Researcher: The surface this minibinder covers on the bacterial endoribonuclease YbeY includes several strands and a neighbouring helix, with aromatic and methionine side chains among the polar ones. The binder has 88 residues.

The target sequence: MKVNIFNQSDYASVDKKRINSLIRKVVKGEGFQLANLNIVITDNNYLKKLNKMFFKKNRPTNVISFNMDEVCEIYVSRDKVKDTKDLYYYIIHGLLHIIGYDHRNKEEVKIMENKCLKYLEYIK

The starting binder: MDYEKEVKEVVDFVAENKDKMSEEELNAATAKRLAELIEKAGGKYKKELARIISEQVIAVDPENEAFRNLVPIFKLLAGFPPVGAPSV

Co-folded model of the target and the binder:
């Protein structure tokens, strides 16, 4: 599994080693196989563009994920990150979407939230 | 077909023309070139194109103009929508 972390933002506290460890923990914990993952820390402007293009919403969002089989991608807006806990939460959230979790109903919301908090607890 | 060469030609086109066209004109021309490439590759090889674009654009220089236009346009044309609903 190849994980690349690209910081396109002014967020100075990107601990790539810790993020890599988090990704490997989640993938192992969920029994998921992933060949290539790119994590891109970008801004509201880029996420707004994606949100408008794919969801017809003219506003930014926290995280958008893609599963293109050979490569997966997680885009996080630095503007939505108040501290490193937010960054890790959005990365876990995006990765859980890639794995196949969603939040379309109350049961799915609860499962996904519990998993985010579980994995976030491990990285403290 | 040499998909690595084909992708590089579109990436180079974007780089060469970013200051010669409006954003709208560049996006339209880039979309045309990507649509032709996706059609040549067929549905079987569009996942390969995704990997090649990742390696040539995102892994090398995510701050270039191809990151801002080529990458999102490719996902749209190739049918790679986001997974899951966006957060608020």
């Amino acid at each position: 599994m190849k994980v690349n972390i690209f910081n396109q933002s002014d967020y100075a506290s990107v601990d790539k080693k810790r993020i890599n460890s988090l990704i490997r923990k989640v993938v192992k914990g969920e029994g998921f196989q992933l060949a290539n993952l790119n994590i891109v820390i970008t801004d509201n402007n880029y996420l707004k563009k994606l949100n408008k293009m794919f969801f017809k919403k003219n506003r930014p969002t926290n995280v958008i994920s893609f599963n293109m089989d050979e490569v997966c991608e997680i885009y996080v807006s630095r503007d939505k990150v108040k501290d490193t806990k937010d960054l890790y939460y959005y990365i876990i959230h995006g990765l859980l979407h890639i794995i196949g979790y969603d939040h379309r109903n109350k049961e799915e919301v609860k499962i996904m939230e519990n998993k985010c908090l579980k994995y976030l607890e491990y990285i403290k | 077909m040499d998909y690595e060469k084909e992708v590089k030609e579109v990436v180079d086109f974007v780089a060469e023309n970013k200051d010669k066209m409006s954003e709208e004109e560049l996006n339209a021309a880039t979309a045309k070139r990507l649509a032709e490439l996706i059609e040549k590759a067929g549905g079987k090889y569009k996942k390969e194109l995704a990997r090649i674009i990742s390696e040539q654009v995102i892994a090398v220089d995510p701050e270039n103009e191809a990151f801002r236009n080529l990458v999102p346009i490719f996902k749209l044309l190739a049918g790679f929508p986001p997974v899951g609903a966006p957060s608020v």

How do they meet?

Modeller: All the structures and binding effects here come from computation, not measurement. The binder's third helix lies against target Phe6, Asn38 and Met68 through Val71. Its fourth helix covers target Tyr46, Leu50, Met53, Phe54 and Phe66, and a short strand in its tail pairs with the backbone of target Ser65.

Researcher: Is the mutant with arginine in place of Glu63, alanine in place of Leu76, histidine in place of Phe80 and isoleucine in place of Val83 a stronger binder than the start?

Modeller: No, it is predicted to be far weaker. Originally, Leu76 rests on target Met53 and Phe54, Phe80 on Met68, and Val83 against His97 and Ile98. The mutant cannot be placed reliably, so no single replacement takes the blame. The start remains the current lead.

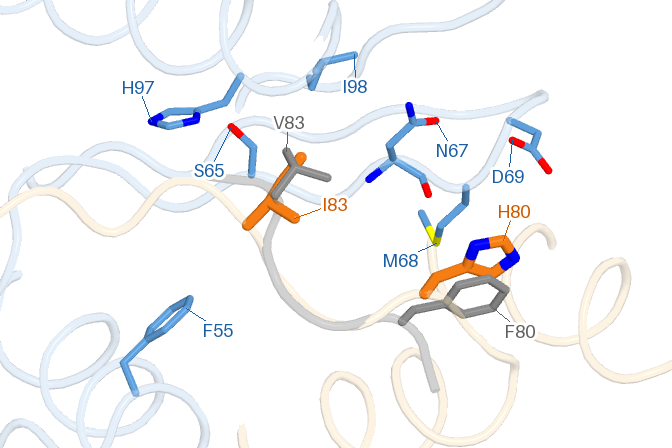
Isoleucine in place of Val83 and histidine in place of Phe80 near target Ser65, Met68 and His97, with old side chains gray, new ones orange and target residues blue. Only one of the repeated predictions is pictured each time, with dashes for its possible hydrogen bonds; the text goes by what most predictions agree on, which may be fewer bonds.

Researcher: If we put glutamate in place of Pro72 and alanine in place of Leu76, do we lose affinity?

Modeller: No, predicted affinity is kept, and the lead stands. In the fourth helix, Ala76 gives up most of leucine's packing, while Glu72 adds a hydrogen bond to target Tyr46 and a salt bridge to Lys49. These effects may cancel.

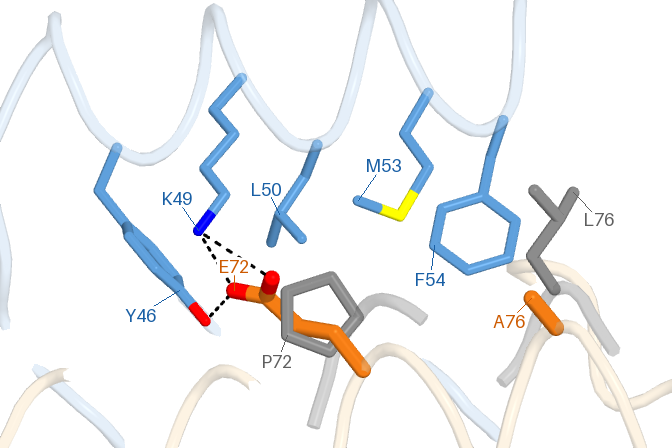
Glutamate in place of Pro72 and alanine in place of Leu76, beside target Tyr46, Lys49 and Phe54.

Researcher: What is the expected outcome of glycine in place of Pro62 and isoleucine in place of Lys75?

Modeller: Probably improved binding, and this mutant becomes the current lead. Position 75 loses its salt bridge to target Glu73 and hydrogen bond to Tyr75, but now meets Phe54 as well as Phe66 and Met68. That greasy patch plausibly suits a branched hydrocarbon. In the binder's loop, Gly62 sheds most of proline's contacts, while neighbouring Glu63 engages target Phe6 and Asn7. Either replacement could be responsible.

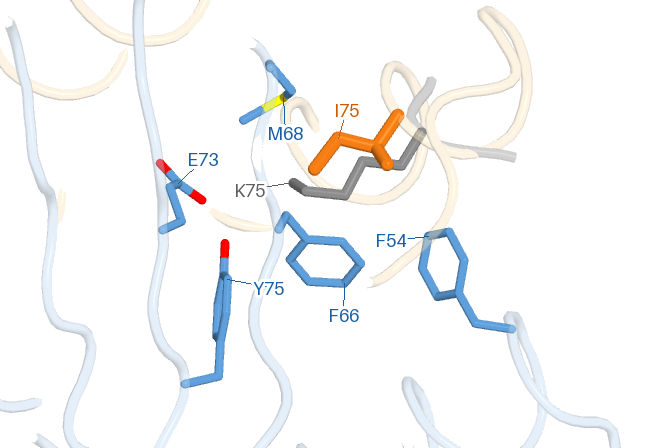
Isoleucine in place of Lys75, among target Phe54, Phe66, Met68 and Glu73.

Researcher: Can you tell me whether methionine in place of Arg51 and leucine in place of Glu65 damage the interface?

Modeller: Binding likely holds, without gain. Salt bridges to target Glu70 and Lys49 disappear, but Met51 lies against target Asn36, Glu70 and Val71, and Leu65 stays on Tyr46. Neither bridge seems essential.

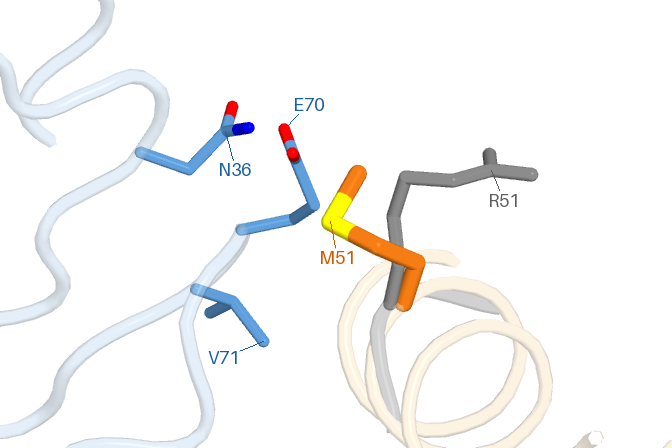
Methionine in place of Arg51, near target Asn36, Glu70 and Val71.

Researcher: Does the mutant with methionine in place of Lys47, alanine in place of Val71 and glutamine in place of both Phe80 and Pro86 bind more strongly than the current lead?

Modeller: No, modelled binding is far weaker. In the lead, Lys47 pairs with target Asp69, Phe80 covers Met68, and Pro86 touches Phe55 and Thr61. The mutant has no trustworthy bound arrangement to show which change matters.

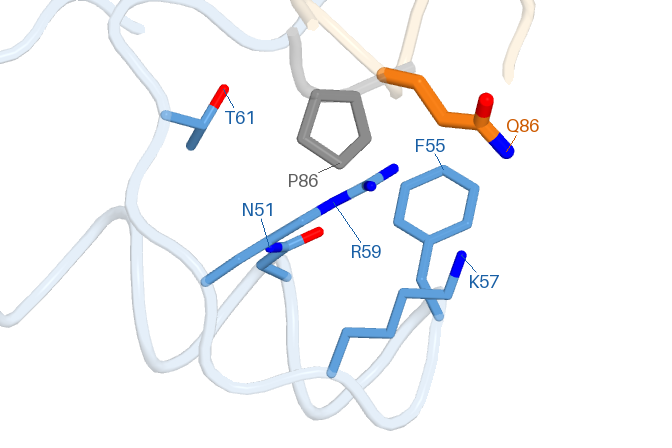
Glutamine in place of Pro86, near target Phe55 and Thr61.

Researcher: With tryptophan in place of Gly62 and tyrosine in place of Glu65, do we lose affinity?

Modeller: Yes, predicted affinity falls. Trp62 reaches target Phe6, Val40 and Glu73, but binder Glu63 loses its hold on Phe6 and Asn7. Tyr65 still touches target Tyr46, without the bridge to Lys49. The added bulk may displace more useful contacts than it creates.

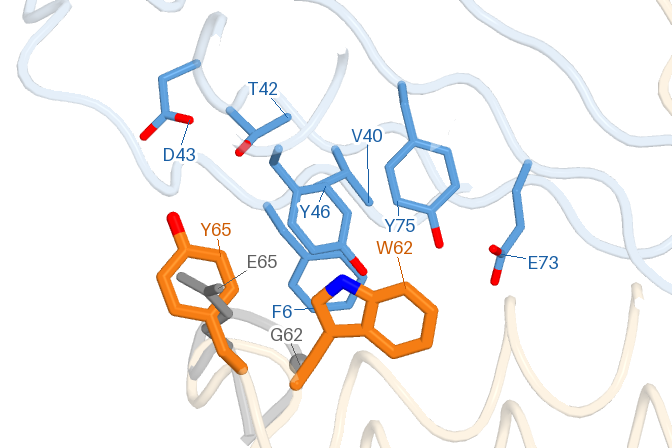
Tryptophan in place of Gly62 and tyrosine in place of Glu65, with target Phe6, Val40 and Tyr46.

Researcher: What should we expect from lysine in place of Arg51, methionine in place of both Ser54 and Ile75, and histidine in place of Val83?

Modeller: Probably greatly diminished binding. Each position loses a target contact: 51 its salt bridge to Glu70, 54 its hydrogen bond to Asn38, 75 its packing against Phe54, and 83 its packing against Ser65 and Phe66. Their individual costs cannot be separated.

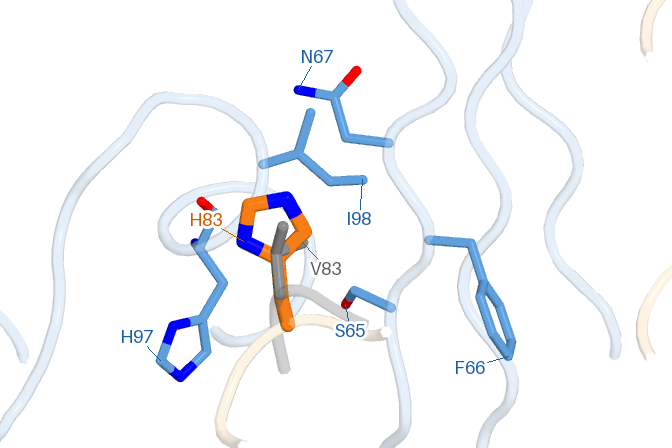
Histidine in place of Val83, beside target Ser65, Phe66 and His97.

Researcher: Would alanine in place of Glu63 and proline in place of Glu65 damage the interface?

Modeller: No, predicted binding holds, and the lead is unchanged. Ala63 keeps the backbone hydrogen bond to target Gln8, while the glutamates' contacts with Phe6, Asn7, Tyr46 and Lys49 go. They seem dispensable, so their loss alone probably doesn't explain the tryptophan mutant.

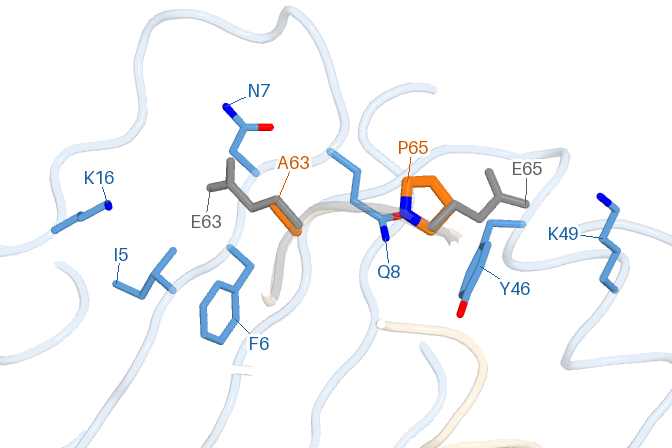
Alanine in place of Glu63 and proline in place of Glu65, near target Phe6, Gln8 and Lys49.

Researcher: Is the mutant with aspartate in place of Glu63 and arginine in place of Ile75 stronger than the current lead?

Modeller: No, it is computed to be much weaker. Arg75 forms a salt bridge with target Glu73 but leaves Phe54, and binder Arg68 loses its own bridge to Glu73. The shorter Asp63 only grazes target Asn7 and Gln8. Since position 63 tolerates alanine, the charge at 75 is the likelier cause, though it isn't isolated.

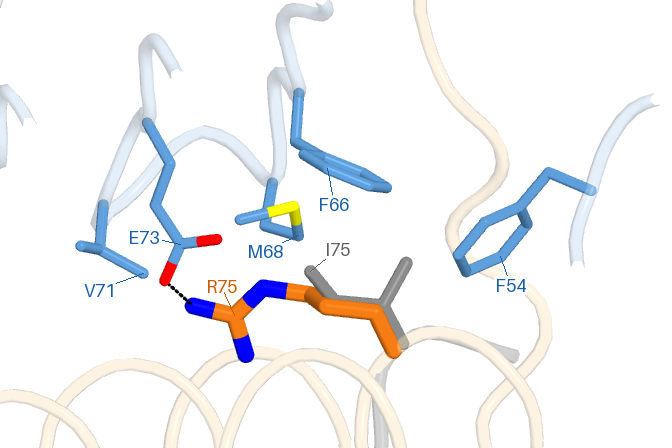
Arginine in place of Ile75, among target Phe54, Phe66 and Glu73.

Researcher: If we put lysine in place of Glu23, isoleucine in place of Val71, alanine in place of Pro72 and tyrosine in place of Ala85, do we lose affinity?

Modeller: No, expected affinity is about the same, so none is adopted. Lys23 turns a salt bridge with target Lys49 into a meeting of like charges, and the other three touch the target only lightly. The contacts don't explain why this costs so little.

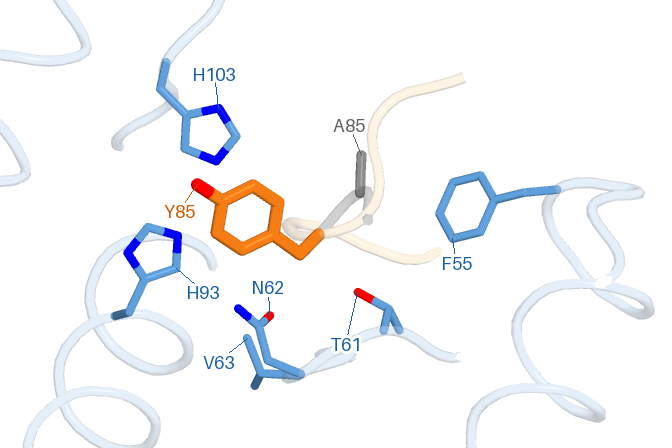
Tyrosine in place of Ala85, near target Phe55, Val63 and His103.

Researcher: What is the expected outcome of glutamine in place of Val88?

Modeller: Probably unchanged binding. The binder's last residue trades a faint touch on target Pro60 and Thr61 for an equally faint one on Asn62.

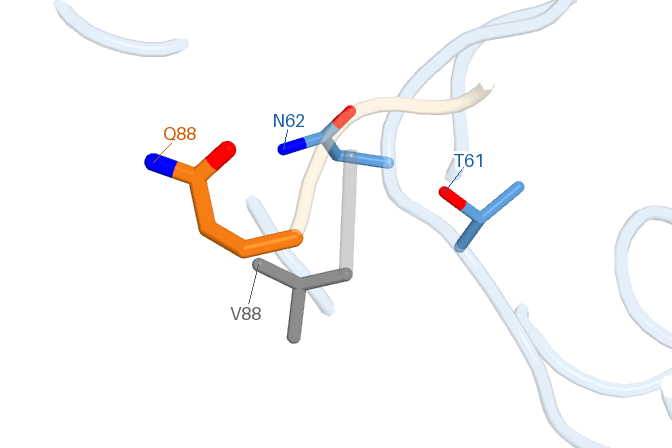
Glutamine in place of Val88, beside target Thr61 and Asn62.

Researcher: Can you tell me whether alanine in place of Val83 harms the interface?

Modeller: It is predicted to benefit binding, giving a new current lead. Ala83 keeps the backbone pairing with target Ser65 and the packing against Phe66, His97 and Ile98, though it no longer reaches Asn67. Binder Pro72 also gains target Phe54. A smaller side chain may let the strand settle more comfortably, which fits the poor results for mutants containing isoleucine or histidine here.

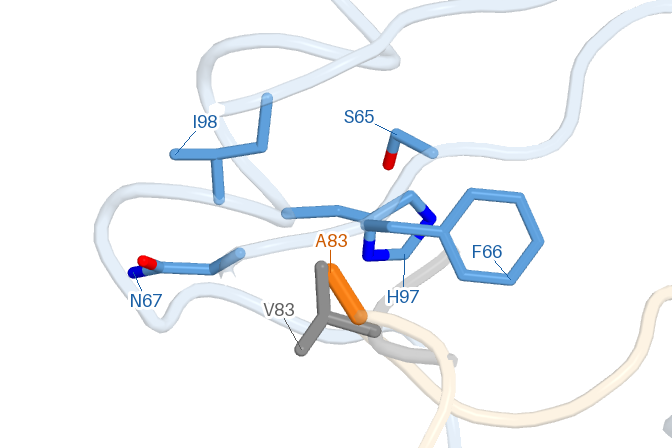
Alanine in place of Val83, among target Ser65, Phe66, His97 and Ile98.

Researcher: Does methionine in place of Pro72 make a stronger binder than this lead?

Modeller: No, the two are predicted to be equivalent. Proline touches target Leu50 and Phe54; methionine keeps Leu50, drops Phe54 and adds Tyr46, Phe66 and Tyr75. Wider reach alone is apparently not enough, and proline stays.

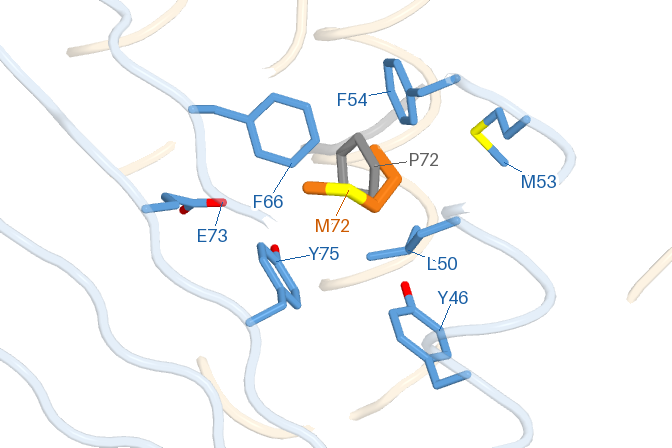
Methionine in place of Pro72, with target Tyr46, Leu50, Phe66 and Tyr75.

Researcher: With arginine in place of Ala50, do we lose affinity?

Modeller: Yes, predicted affinity falls sharply. Ala50, in the third helix, sits against target Met68, probably leaving little room for a long, charged side chain. That is an inference, because the mutant's position on the target is uncertain.

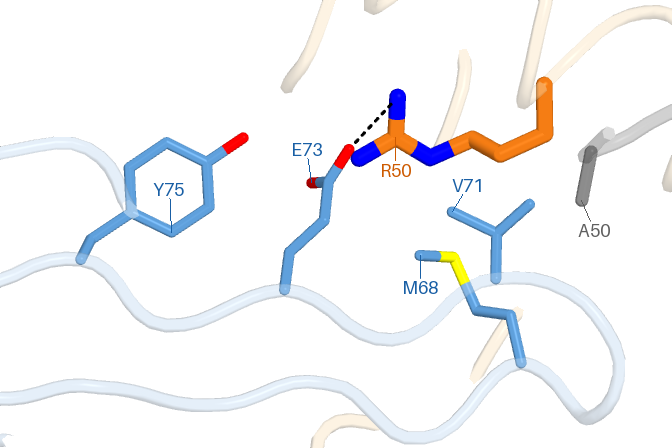
Arginine in place of Ala50, near target Met68 and Val71.

Researcher: What do you expect from leucine in place of Gly43, isoleucine in place of Pro72, tyrosine in place of Pro86 and glutamine in place of Val88?

Modeller: Probably improved binding, by the predictions, and all four enter the current lead. Ile72 keeps target Leu50 and Phe54 while adding Tyr46, Met53, Phe66 and Tyr75. Where Pro86 rests on target Phe55, Tyr86 meets Tyr89, Tyr90 and His93 and pairs with the backbone of Asn62 and Val63. Proline lacks a backbone NH, so replacing it plausibly helps extend the strand pairing. Gln88 adds a backbone hydrogen bond to target Asn62, although that replacement alone is neutral in an earlier lead. Position 43 has no lasting contact either way. The gain belongs to the set.

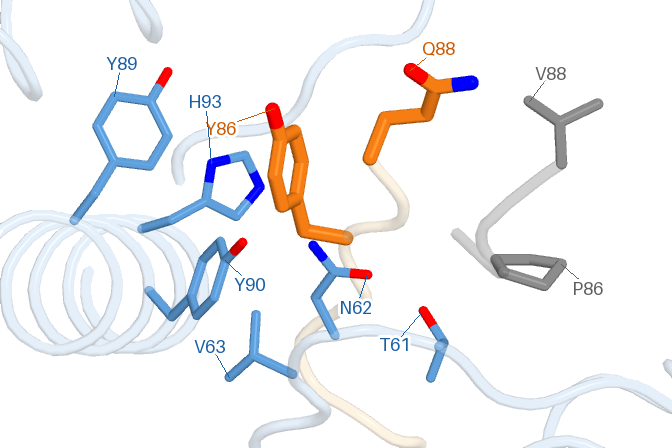
Tyrosine in place of Pro86 and glutamine in place of Val88 near target Asn62, Val63, Tyr89 and His93, with the old binder laid onto the new pose.

Researcher: Would glutamine in place of Ser87 damage the interface?

Modeller: No, modelled binding holds, and serine stays. This tail residue exchanges a hydrogen bond to target Thr61 for a hydrogen bond and packing with Arg59, apparently an even trade.

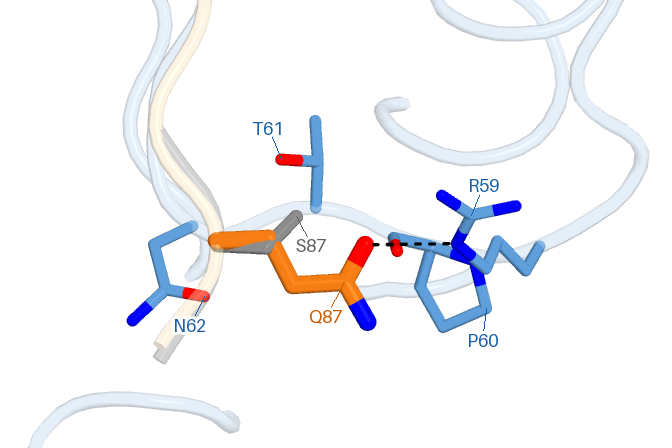
Glutamine in place of Ser87, beside target Arg59 and Thr61.

Researcher: Is the mutant with methionine in place of Lys47 and isoleucine in place of Phe80 stronger than the current lead?

Modeller: No, predicted binding is equivalent. Met47 loses the salt bridge to target Asp69 but lies against it and Met68, while Ile80 covers Met68 as phenylalanine does. Hydrophobic contact seems sufficient here.

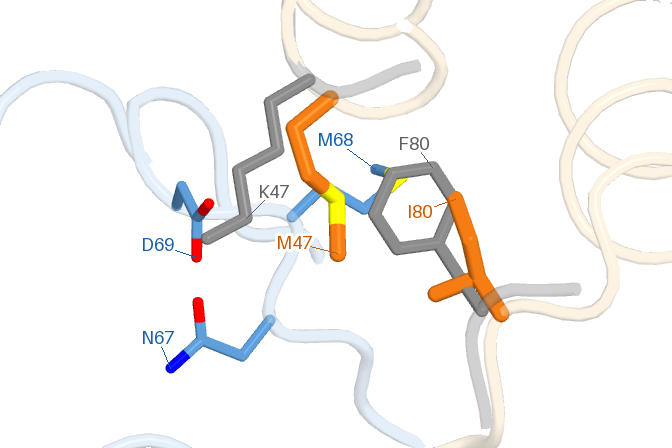
Methionine in place of Lys47 and isoleucine in place of Phe80, around target Met68 and Asp69.

Researcher: If we put phenylalanine in place of Arg68 and isoleucine in place of Pro82, do we lose affinity?

Modeller: Yes, computed affinity drops steeply. Arg68 makes a salt bridge to target Glu73 and a hydrogen bond to Tyr75. Phenylalanine can make neither and lies against Phe6, Gln8 and Val40. Ile82 retains proline's contacts with target Phe54, Phe55 and Phe66. That points toward position 68, though losing proline's rigidity may also matter.

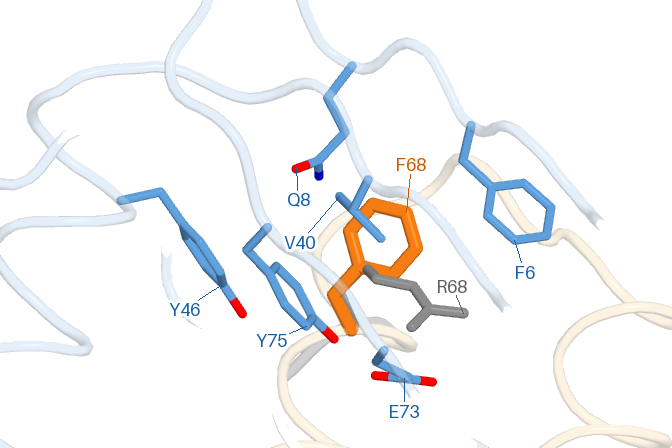
Phenylalanine in place of Arg68, near target Phe6, Val40, Glu73 and Tyr75.

Researcher: Which design is best overall?

Modeller: The current lead, carrying Leu43, Gly62, Ile72, Ile75, Ala83, Tyr86 and Gln88. It is predicted to bind far better than the start, with a confidently modelled interface.

Its sequence: MDYEKEVKEVVDFVAENKDKMSEEELNAATAKRLAELIEKAGLKYKKELARIISEQVIAVDGENEAFRNLVIIFILLAGFPPAGAYSQ

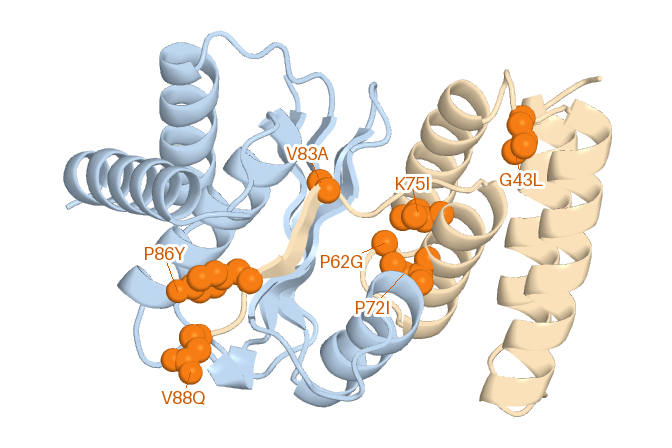
The whole final complex, with the target pale blue, the binder pale orange and side chains that differ from the start as orange spheres.

Researcher: What does this target want from a binder?

Modeller: The predictions favor branched hydrophobic side chains at binder positions 72 and 75, over target Phe54 and Phe66, with binder Arg68 satisfying target Glu73 and Tyr75. They also favor a tail that pairs with the target's backbone, with small Ala83 beside target Ser65 and aromatic Tyr86 against target Tyr89, Tyr90 and His93. Among the gains, only alanine at 83 is isolated.

Around target Met68, they favor a small residue at binder position 50 and a hydrophobic one at 80. They argue against bulk at 50 or 83 and, less certainly, against charge at 75, a large ring at 62 or removing Arg68. Salt bridges from binder positions 23, 47, 51 and 65 appear replaceable.